Mutating an antibody Fv against a Pseudomonas phage tail assembly chaperone-like protein

The target is a phage tail assembly chaperone-like domain-containing protein from Pseudomonas, possibly a single domain of it.

Target sequence: MDIERSWRDAELVGCIWLRDRHRDQLELGVDTVLTAEQFTELLLYMQALRDWPQSGNFPASSKRPNGPVFLPNLKGEL

The binder is an antibody Fv, starting from: VH: QVQLKESGPGLVAPSQSLSITCTVSGFPLANYSISWIRQPPGKGLEWLGVIFTGGYVLYNSAFLSRLSISKDNSKSQVFLKMNSLQTDDTAIYYCVRRRENKDSVWGAGTTVTVSS VL: DVLMTQTPLSLPVSLGDQASISCRSSQSAVNEYGQTYLEWYLQKPGQSPQLLIYKGSNLYSGVPDRFSGSGSGTDFTLKINRVEAEDLGLYYCFQTLQYPFTFGGGTKLEIK

Modelled complex:
């Protein structure tokens, strides 16, 4: 079983939800939870997650991509 | 009290490398993005790049080949390294904590002169 | 890269005058949702730049209301209703919609 691919896929699910919410909030014209800078960092993290299996550090869990500092708090709201 | 302080070499010879340390206090570095901006004499402000909370960096593409930004959260330090300096890299270098729609806190800047 | 053009480059005034500084961007600083990513900074002599205006027109905390920002799309204006001695220095516009973020060339507000 590939634990690191399963972890990466689970992380991406939460990130995709936050990305989609941000875009929905912009389209509706309401205040966004993420700032534009935070949204940029989210996208960079998502790209690092997609690239994780191709990384030279894969599959060492101690060397996973670092998430943005705001991410655990917002995931708790799900 | 939020403060940022740049420390650099002052005078650097052409073709050499620049290293500047930004030491922050009054906030946990891990929770904030830090930008680097420079001001050449008689020219305006130039945005060099940003290091995000997770350690990702976006660089101004004009500097991508020779600029490196990194940090050590435990030391509250952000590092700028620039290779292959030329005289037009002479500037005041600032580290900045910019929060969208809230504030922009600048260090006092450190002057770097590139001269033989 | 987004080119930010400020005019004038130098603006000599008498104290109490109204001052107006223009910033034009080569690409919109307003996103498709109408949100503005344009800031104004003042750099007083011997100091680091300080934020005056964010989102094109919002006064930063502690900035006197004689400052105002306006504009949209590619054209932005900073106005000072009655210039005081503490307002002298270099003014910069700054766009934060597209990377790399870019500053205008600066406008020096100085006494005649």
């Amino acid at each position: 079983m590939d634990i690191e691919r399963s972890w990466r896929d689970a992380e991406l699910v939460g990130c995709i939800w936050l990305r989609d919410r941000h875009r929905d909030q912009l389209e509706l014209g309401v205040d966004t939870v993420l700032t534009a800078e935070q949204f940029t960092e989210l996208l960079l993290y998502m790209q690092a997650l997609r690239d994780w299996p191709q990384s030279g550090n894969f599959p060492a869990s101690s060397k996973r991509p670092n998430g943005p500092v705001f991410l655990p708090n917002l995931k708790g709201e799900l | 009290q939020v403060q940022l302080k740049e420390s650099g070499p002052g005078l650097v010879a052409p073709s050499q490398s620049l290293s500047i340390t930004c030491t922050v206090s009054g906030f946990p570095l891990a929770n904030y993005s830090i930008s680097w901006i420079r001001q050449p004499p008689g020219k305006g402000l130039e945005w060099l790049g940003v290091i995000f909370t997770g350690g990702y960096v976006l660089y101004n593409s004009a500097f991508l080949s020779r600029l490196s930004i990194s940090k050590d959260n435990s030391k509250s330090q952000v590092f700028l390294k620039m290779n292959s300096l030329q005289t037009d890299d002479t500037a005041i270098y600032y580290c900045v904590r910019r929060r969208e729609n809230k504030d922009s806190v600048w260090g006092a800047g450190t002057t770097v002169t590139v001269s033989s | 890269d987004v080119l930010m053009t400020q005019t004038p480059l130098s603006l000599p005034v008498s104290l109490g005058d109204q001052a107006s500084i223009s910033c034009r961007s080569s690409q919109s600083a307003v996103n498709e949702y109408g949100q503005t990513y344009l800031e104004w900074y003042l750099q007083k002599p011997g100091q680091s730049p300080q934020l005056l205006i964010y989102k094109g027109s919002n006064l930063y905390s502690g900035v006197p209301d004689r400052f105002s920002g306006s504009g949209s799309g590619t054209d932005f204006t900073l106005k000072i209703n009655r210039v005081e001695a503490e307002d002298l220095g270099l003014y910069y516009c700054f766009q934060t919609l597209q990377y790399p973020f870019t500053f205008g060339g600066g406008t020096k507000l100085e006494i005649k």

The site on the target comprises helical residues Leu26, Glu27, Ala36, Glu37, Thr40, Glu41, Leu44, Tyr45 and Ala48, plus Thr35 and Pro65 to Val69 in loops. VH and VL are each numbered sequentially, not by an antibody scheme. All structures and effects on binding are computed, not measured.

In round 1, introducing VL Tyr37Phe raises the predicted affinity. This CDR-L1 residue packs against target Ala36 with either ring. Only the hydroxyl is removed, and a purely nonpolar ring plausibly suits alanine's methyl group better. The mutation is carried forward into the best design so far.

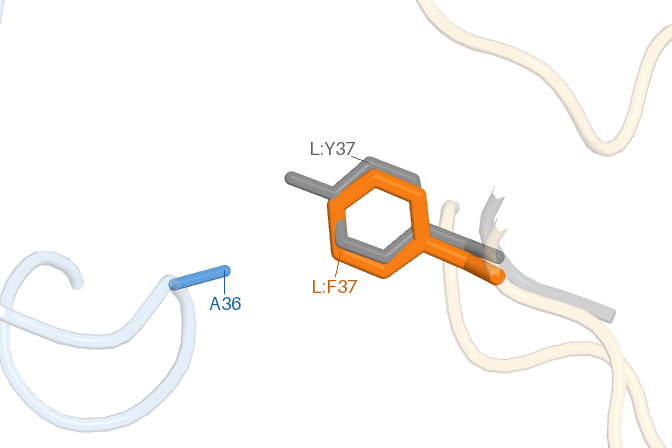
VL Tyr37Phe beside target Ala36, with the old side chain gray, the new one orange and target residues blue. The close-ups each come from a single predicted structure, whose polar contacts are dashed; some don't hold up in repeat predictions, and the text doesn't count them.

In round 2, the VL Gln35Met variant is predicted to bind less strongly than the best design so far. Both side chains only graze target Leu26 from CDR-L1. Methionine's greater hydrophobicity buys no extra packing, and the contacts leave the decline unexplained.

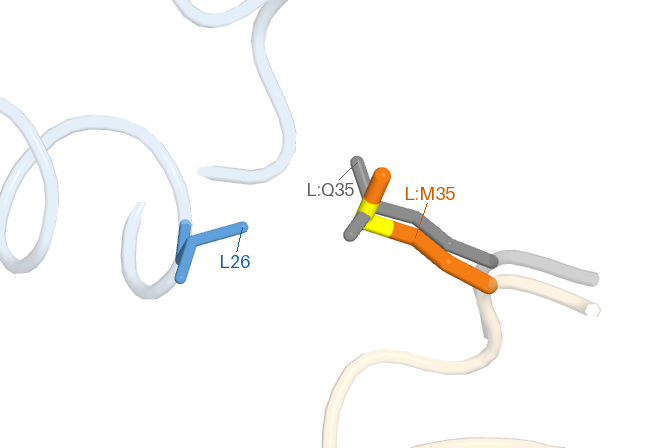
VL Gln35Met beside target Leu26.

In round 3, VH Thr53Asn makes the modelled interaction lose a great deal of strength. In CDR-H2, threonine hydrogen-bonds to target Glu41 through both backbone and side chain, bonds to the backbone of target Val69, and packs against that valine. The variant has no reliable placement on the target. Asparagine is also polar, but presumably cannot reproduce the geometry of threonine's hydroxyl and methyl.

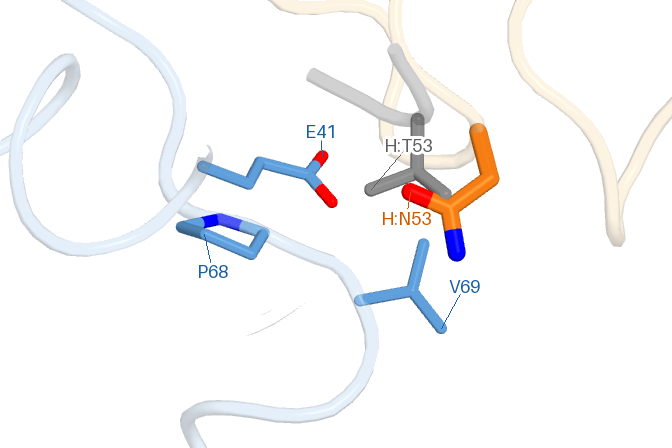
VH Thr53Asn with target Glu41, Pro68 and Val69.

In round 4, variant VH Gly54Asn behaves as a severely compromised binder in the prediction. The backbone of this CDR-H2 glycine hydrogen-bonds to target Glu41, whereas the variant's binding mode is uncertain. There may be no room for a side chain so near the target.

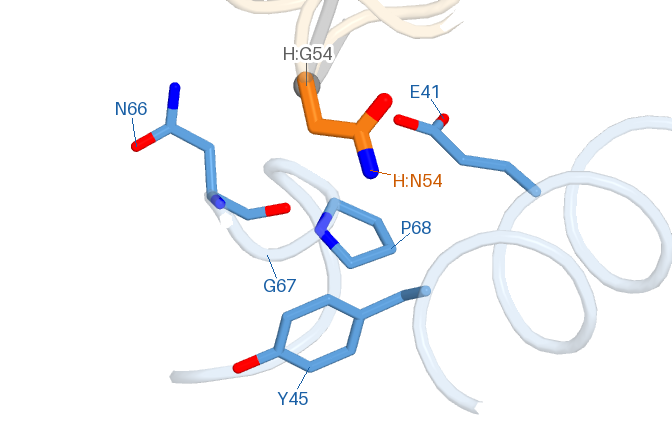
VH Gly54Asn laid onto the earlier design's pose, with target Glu41, Tyr45 and Asn66 to Pro68.

In round 5, introducing VL Gln35Ile sharply lowers the predicted affinity. Isoleucine brushes target Leu26 just as glutamine does. Elsewhere, VH Glu100 no longer sits close to the like-charged target Glu37, which would hardly account for a loss. With methionine also falling short, this position seems to prefer glutamine to a hydrophobe, for reasons the contacts do not show.

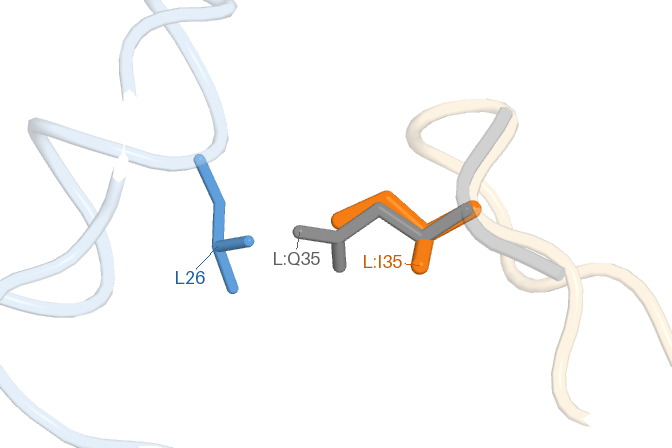
VL Gln35Ile beside target Leu26.

In round 6, the VL Tyr99Lys variant is expected to bind less strongly. The CDR-L3 tyrosine packs against target Thr40, which lysine only skims, and VH Leu58 loses its packing on target Leu44. A thin, charged chain appears to be a poor substitute for the ring's broad face.

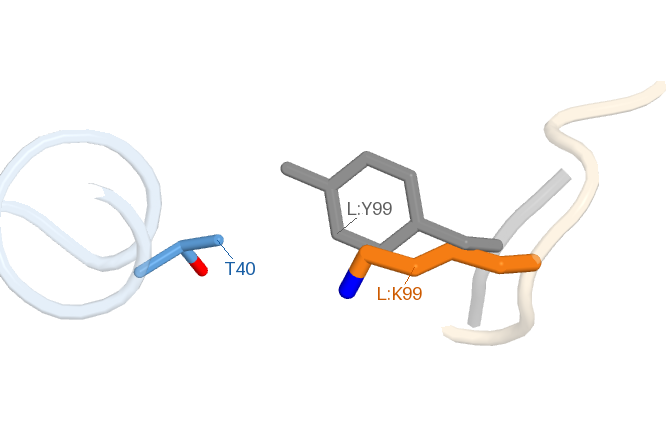
VL Tyr99Lys beside target Thr40.

In round 7, the computed interaction of the VH Tyr56Trp variant is far weaker than that of the best design so far. From CDR-H2, tyrosine lies against target Leu44, Tyr45, Ala48 and Asn66 and hydrogen-bonds to that asparagine's backbone. No convincing complex emerges with tryptophan, which lacks the hydroxyl and may be too wide for the niche.

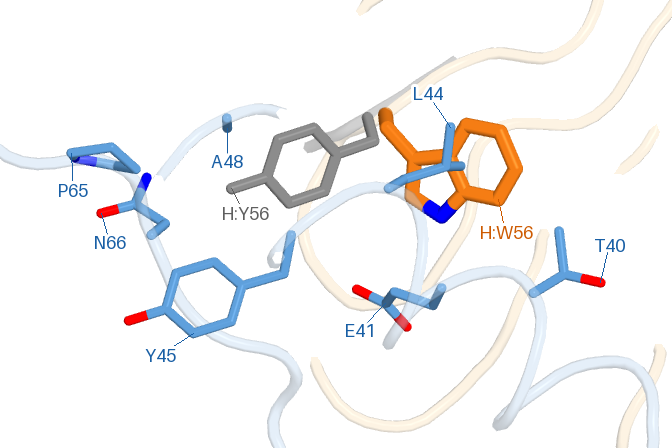
VH Tyr56Trp laid onto the earlier design's pose, with target residues including Leu44, Tyr45, Ala48 and Asn66.

In round 8, variant VH Glu100Phe is predicted to be a much poorer binder. This CDR-H3 glutamate packs against target Thr35 and Ala36 and hydrogen-bonds to the backbone of target Ala36 and Glu37, despite the latter's nearby negative charge. The variant cannot be placed with confidence. Backbone NH groups at the start of a helix welcome a carboxylate, and a phenyl ring likely cannot stand in for it.

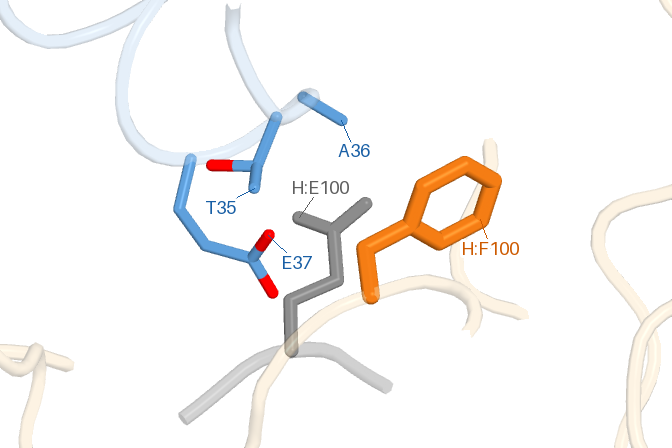
VH Glu100Phe with target Thr35, Ala36 and Glu37.

In round 9, introducing VL Tyr33Asn greatly reduces the modelled affinity. The tyrosine extends from CDR-L1 to cover target Leu26 and Glu27, while the variant's position on the target is unresolved. Asparagine is probably too short and polar to supply that packing.

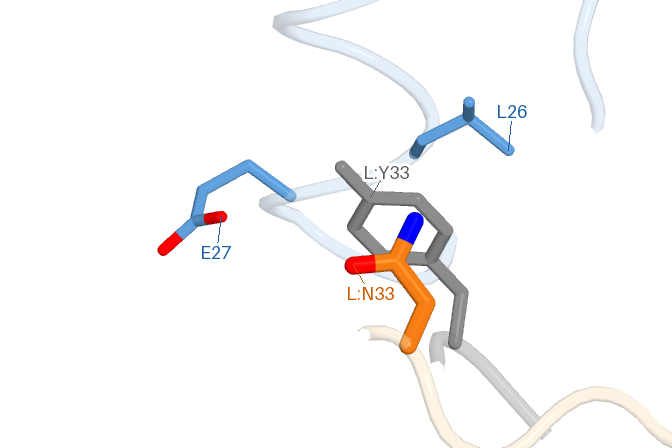
VL Tyr33Asn with target Leu26 and Glu27.

In round 10, the VL Tyr33Gln variant is expected to bind less strongly than the best design so far. Glutamine still packs on target Leu26 but gives up target Glu27. Its extra methylene may explain why it fares less badly than asparagine, though neither amide matches the ring.

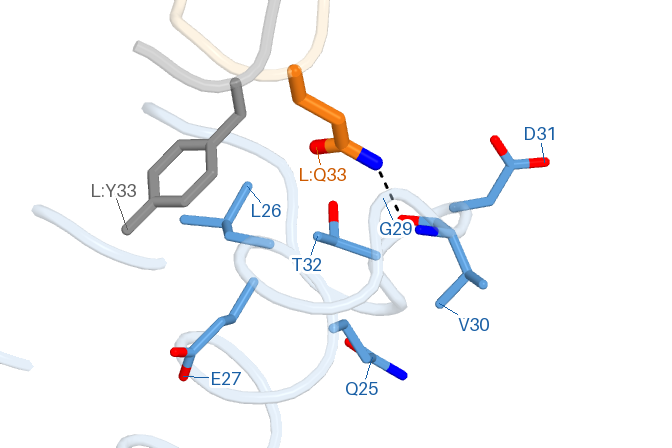
VL Tyr33Gln with target Leu26, Glu27 and their neighbours.

In round 11, the interaction predicted for VH Gly54Asp loses much of its strength. Glycine's backbone bond to target Glu41 gives way to an ill-defined complex. A carboxylate near that glutamate could be repelled, but neutral asparagine also does very badly, so crowding or a need for glycine's flexible backbone is the likelier common cause.

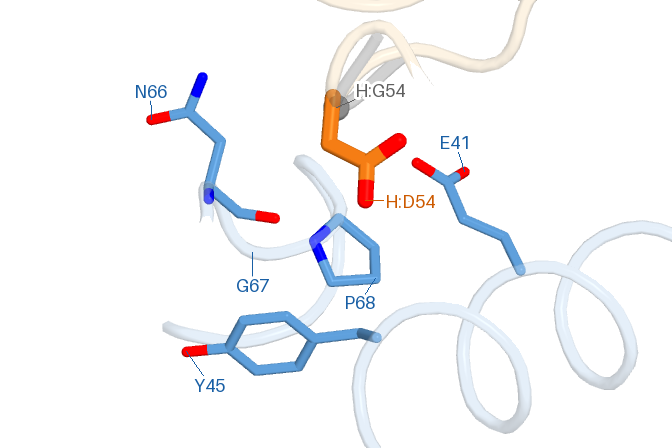
VH Gly54Asp laid onto the earlier design's pose, with target Glu41, Tyr45 and Asn66 to Pro68.

In round 12, variant VL Tyr99Arg is modelled as a badly compromised binder. Tyrosine packs on target Thr40, but arginine yields no dependable arrangement. Together with the lysine result, this suggests that the spot favors a neutral ring over a long cation, even on a target with several acidic residues at the site.

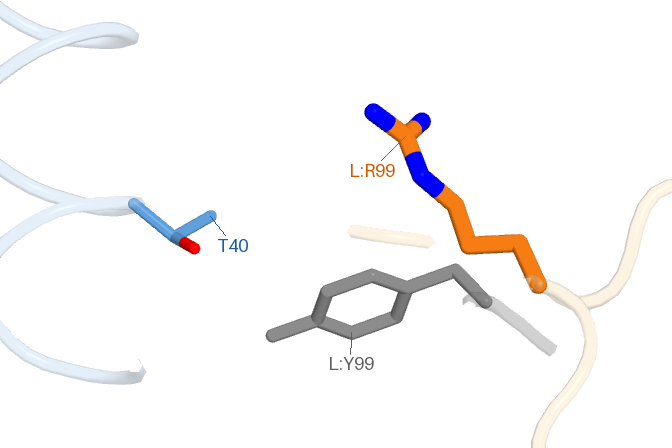
VL Tyr99Arg laid onto the earlier design's pose, with target Thr40.

In round 13, introducing VH Phe52Trp causes a large drop in predicted affinity. In the best design so far, this CDR-H2 phenylalanine rests along the target helix on Glu37, Thr40, Glu41 and Leu44. The variant's fit is uncertain, perhaps because the larger indole cannot be accommodated in the middle of the interface.

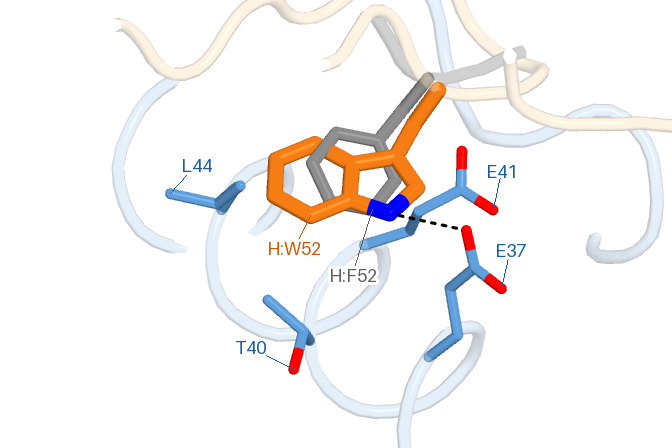
VH Phe52Trp with target Glu37, Thr40, Glu41 and Leu44.

In round 14, the VH Ser33Val variant is expected to bind far less strongly. The CDR-H1 serine makes only glancing contact with target Glu37, yet with valine no trustworthy complex is found. So light a contact does not explain the loss, although a branched hydrophobe might crowd its neighbours.

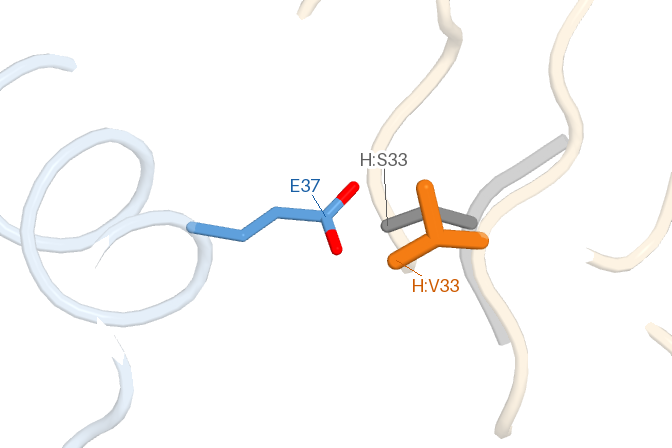
VH Ser33Val laid onto the earlier design's pose, with target Glu37.

In round 15, the modelled interaction of the VH Arg99Glu variant gains strength over the best design so far. Neither residue at this CDR-H3 position touches the target consistently, so the contacts offer no explanation. Reversing the charge may act indirectly, for instance on the loop's shape. The mutation is carried forward alongside VL Tyr37Phe.

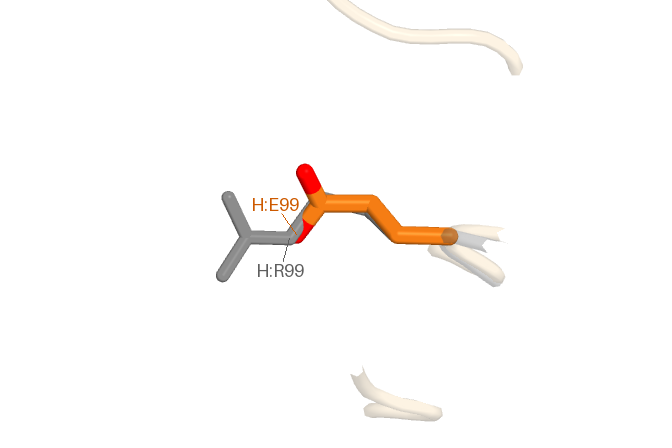
VH Arg99Glu, with no target residue close enough to be drawn.

In round 16, variant VH Glu100Lys behaves as a much weaker binder in the computation. Glutamate still packs on target Thr35 and Ala36 and bonds to the backbone of target Ala36 and Glu37, while the lysine variant has no well-defined binding mode. Lysine might seem a natural partner for target Glu37, but like phenylalanine it cannot accept hydrogen bonds through its side chain. Those bonds apparently outweigh the charge repulsion.

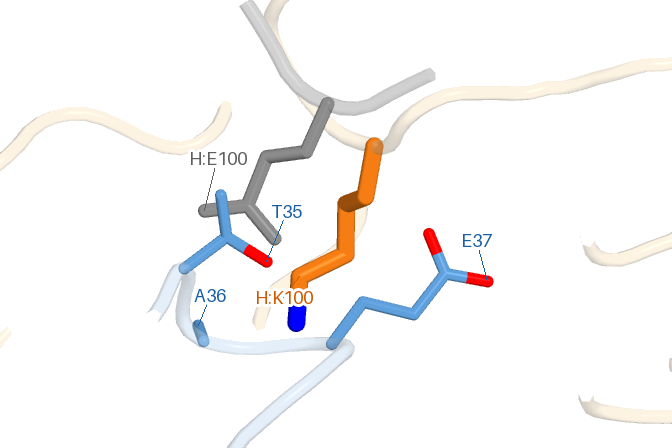
VH Glu100Lys laid onto the earlier design's pose, with target Thr35, Ala36 and Glu37.

In round 17, introducing VH Thr53Phe steeply lowers the predicted affinity. Threonine links target Glu41 and Val69, whereas the variant cannot be positioned reliably. Phenylalanine adds bulk and removes the hydroxyl. Since asparagine also does very badly, the position seems to need threonine's particular combination of compact shape and hydrogen bonding.

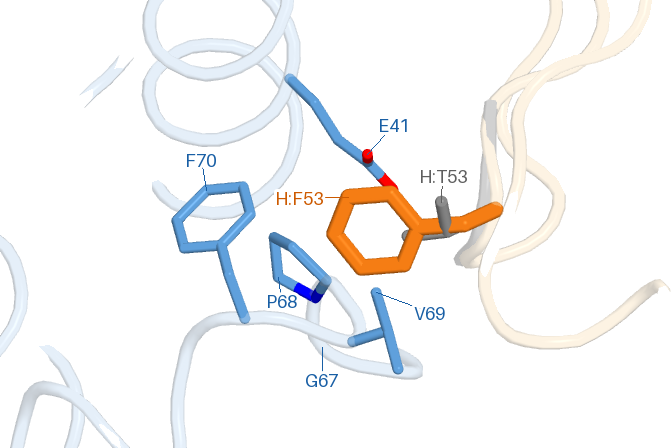
VH Thr53Phe with target Glu41 and Gly67 to Phe70.

The best design overall carries VL Tyr37Phe/VH Arg99Glu and is predicted to bind far better than the starting design, with a confidently modelled interface.

Final sequence: VH: QVQLKESGPGLVAPSQSLSITCTVSGFPLANYSISWIRQPPGKGLEWLGVIFTGGYVLYNSAFLSRLSISKDNSKSQVFLKMNSLQTDDTAIYYCVRREENKDSVWGAGTTVTVSS VL: DVLMTQTPLSLPVSLGDQASISCRSSQSAVNEYGQTFLEWYLQKPGQSPQLLIYKGSNLYSGVPDRFSGSGSGTDFTLKINRVEAEDLGLYYCFQTLQYPFTFGGGTKLEIK

It keeps the starting contacts. In addition, VH Asn31 packs on target Val69, the VH Gly54 backbone bonds to target Asn66, and VH Arg98 forms a salt bridge with target Glu37. None of these can be assigned to either mutation alone.

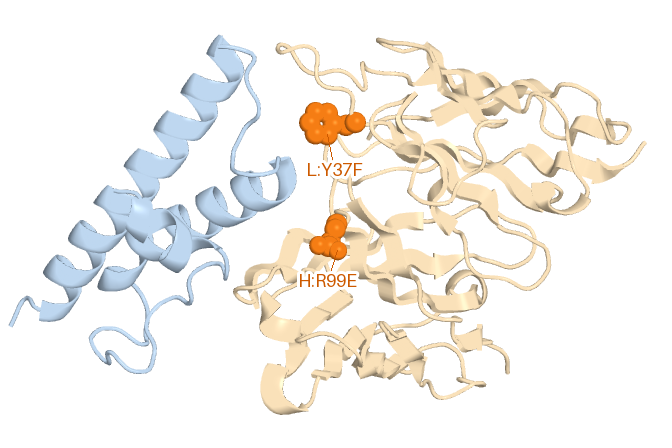
The whole final complex, with the target pale blue, the binder pale orange and side chains that differ from the start as orange spheres.

For this target, the predictions favor a closely fitted CDR-H2. That means phenylalanine at VH 52 along the target helix, threonine at VH 53 between target Glu41 and Val69, glycine at VH 54, and tyrosine at VH 56 against target Leu44, Tyr45, Ala48 and Asn66. In CDR-H3, they favor glutamate at VH 100 to meet the backbone of target Ala36 and Glu37, and glutamate over arginine at VH 99. From VL they favor rings: Tyr33 on target Leu26 and Glu27, Phe37 on target Ala36, and Tyr99 on target Thr40.

The predictions argue against enlarging the VH 52 and VH 56 rings to tryptophan, adding a side chain at VH 54, and trading VL Tyr33 for an amide or VL Tyr99 for a cation. They also disfavor replacing VH Thr53 or VH Glu100, even where charge pairing looks tempting, and putting hydrophobes in place of the lightly contacting VH Ser33 and VL Gln35.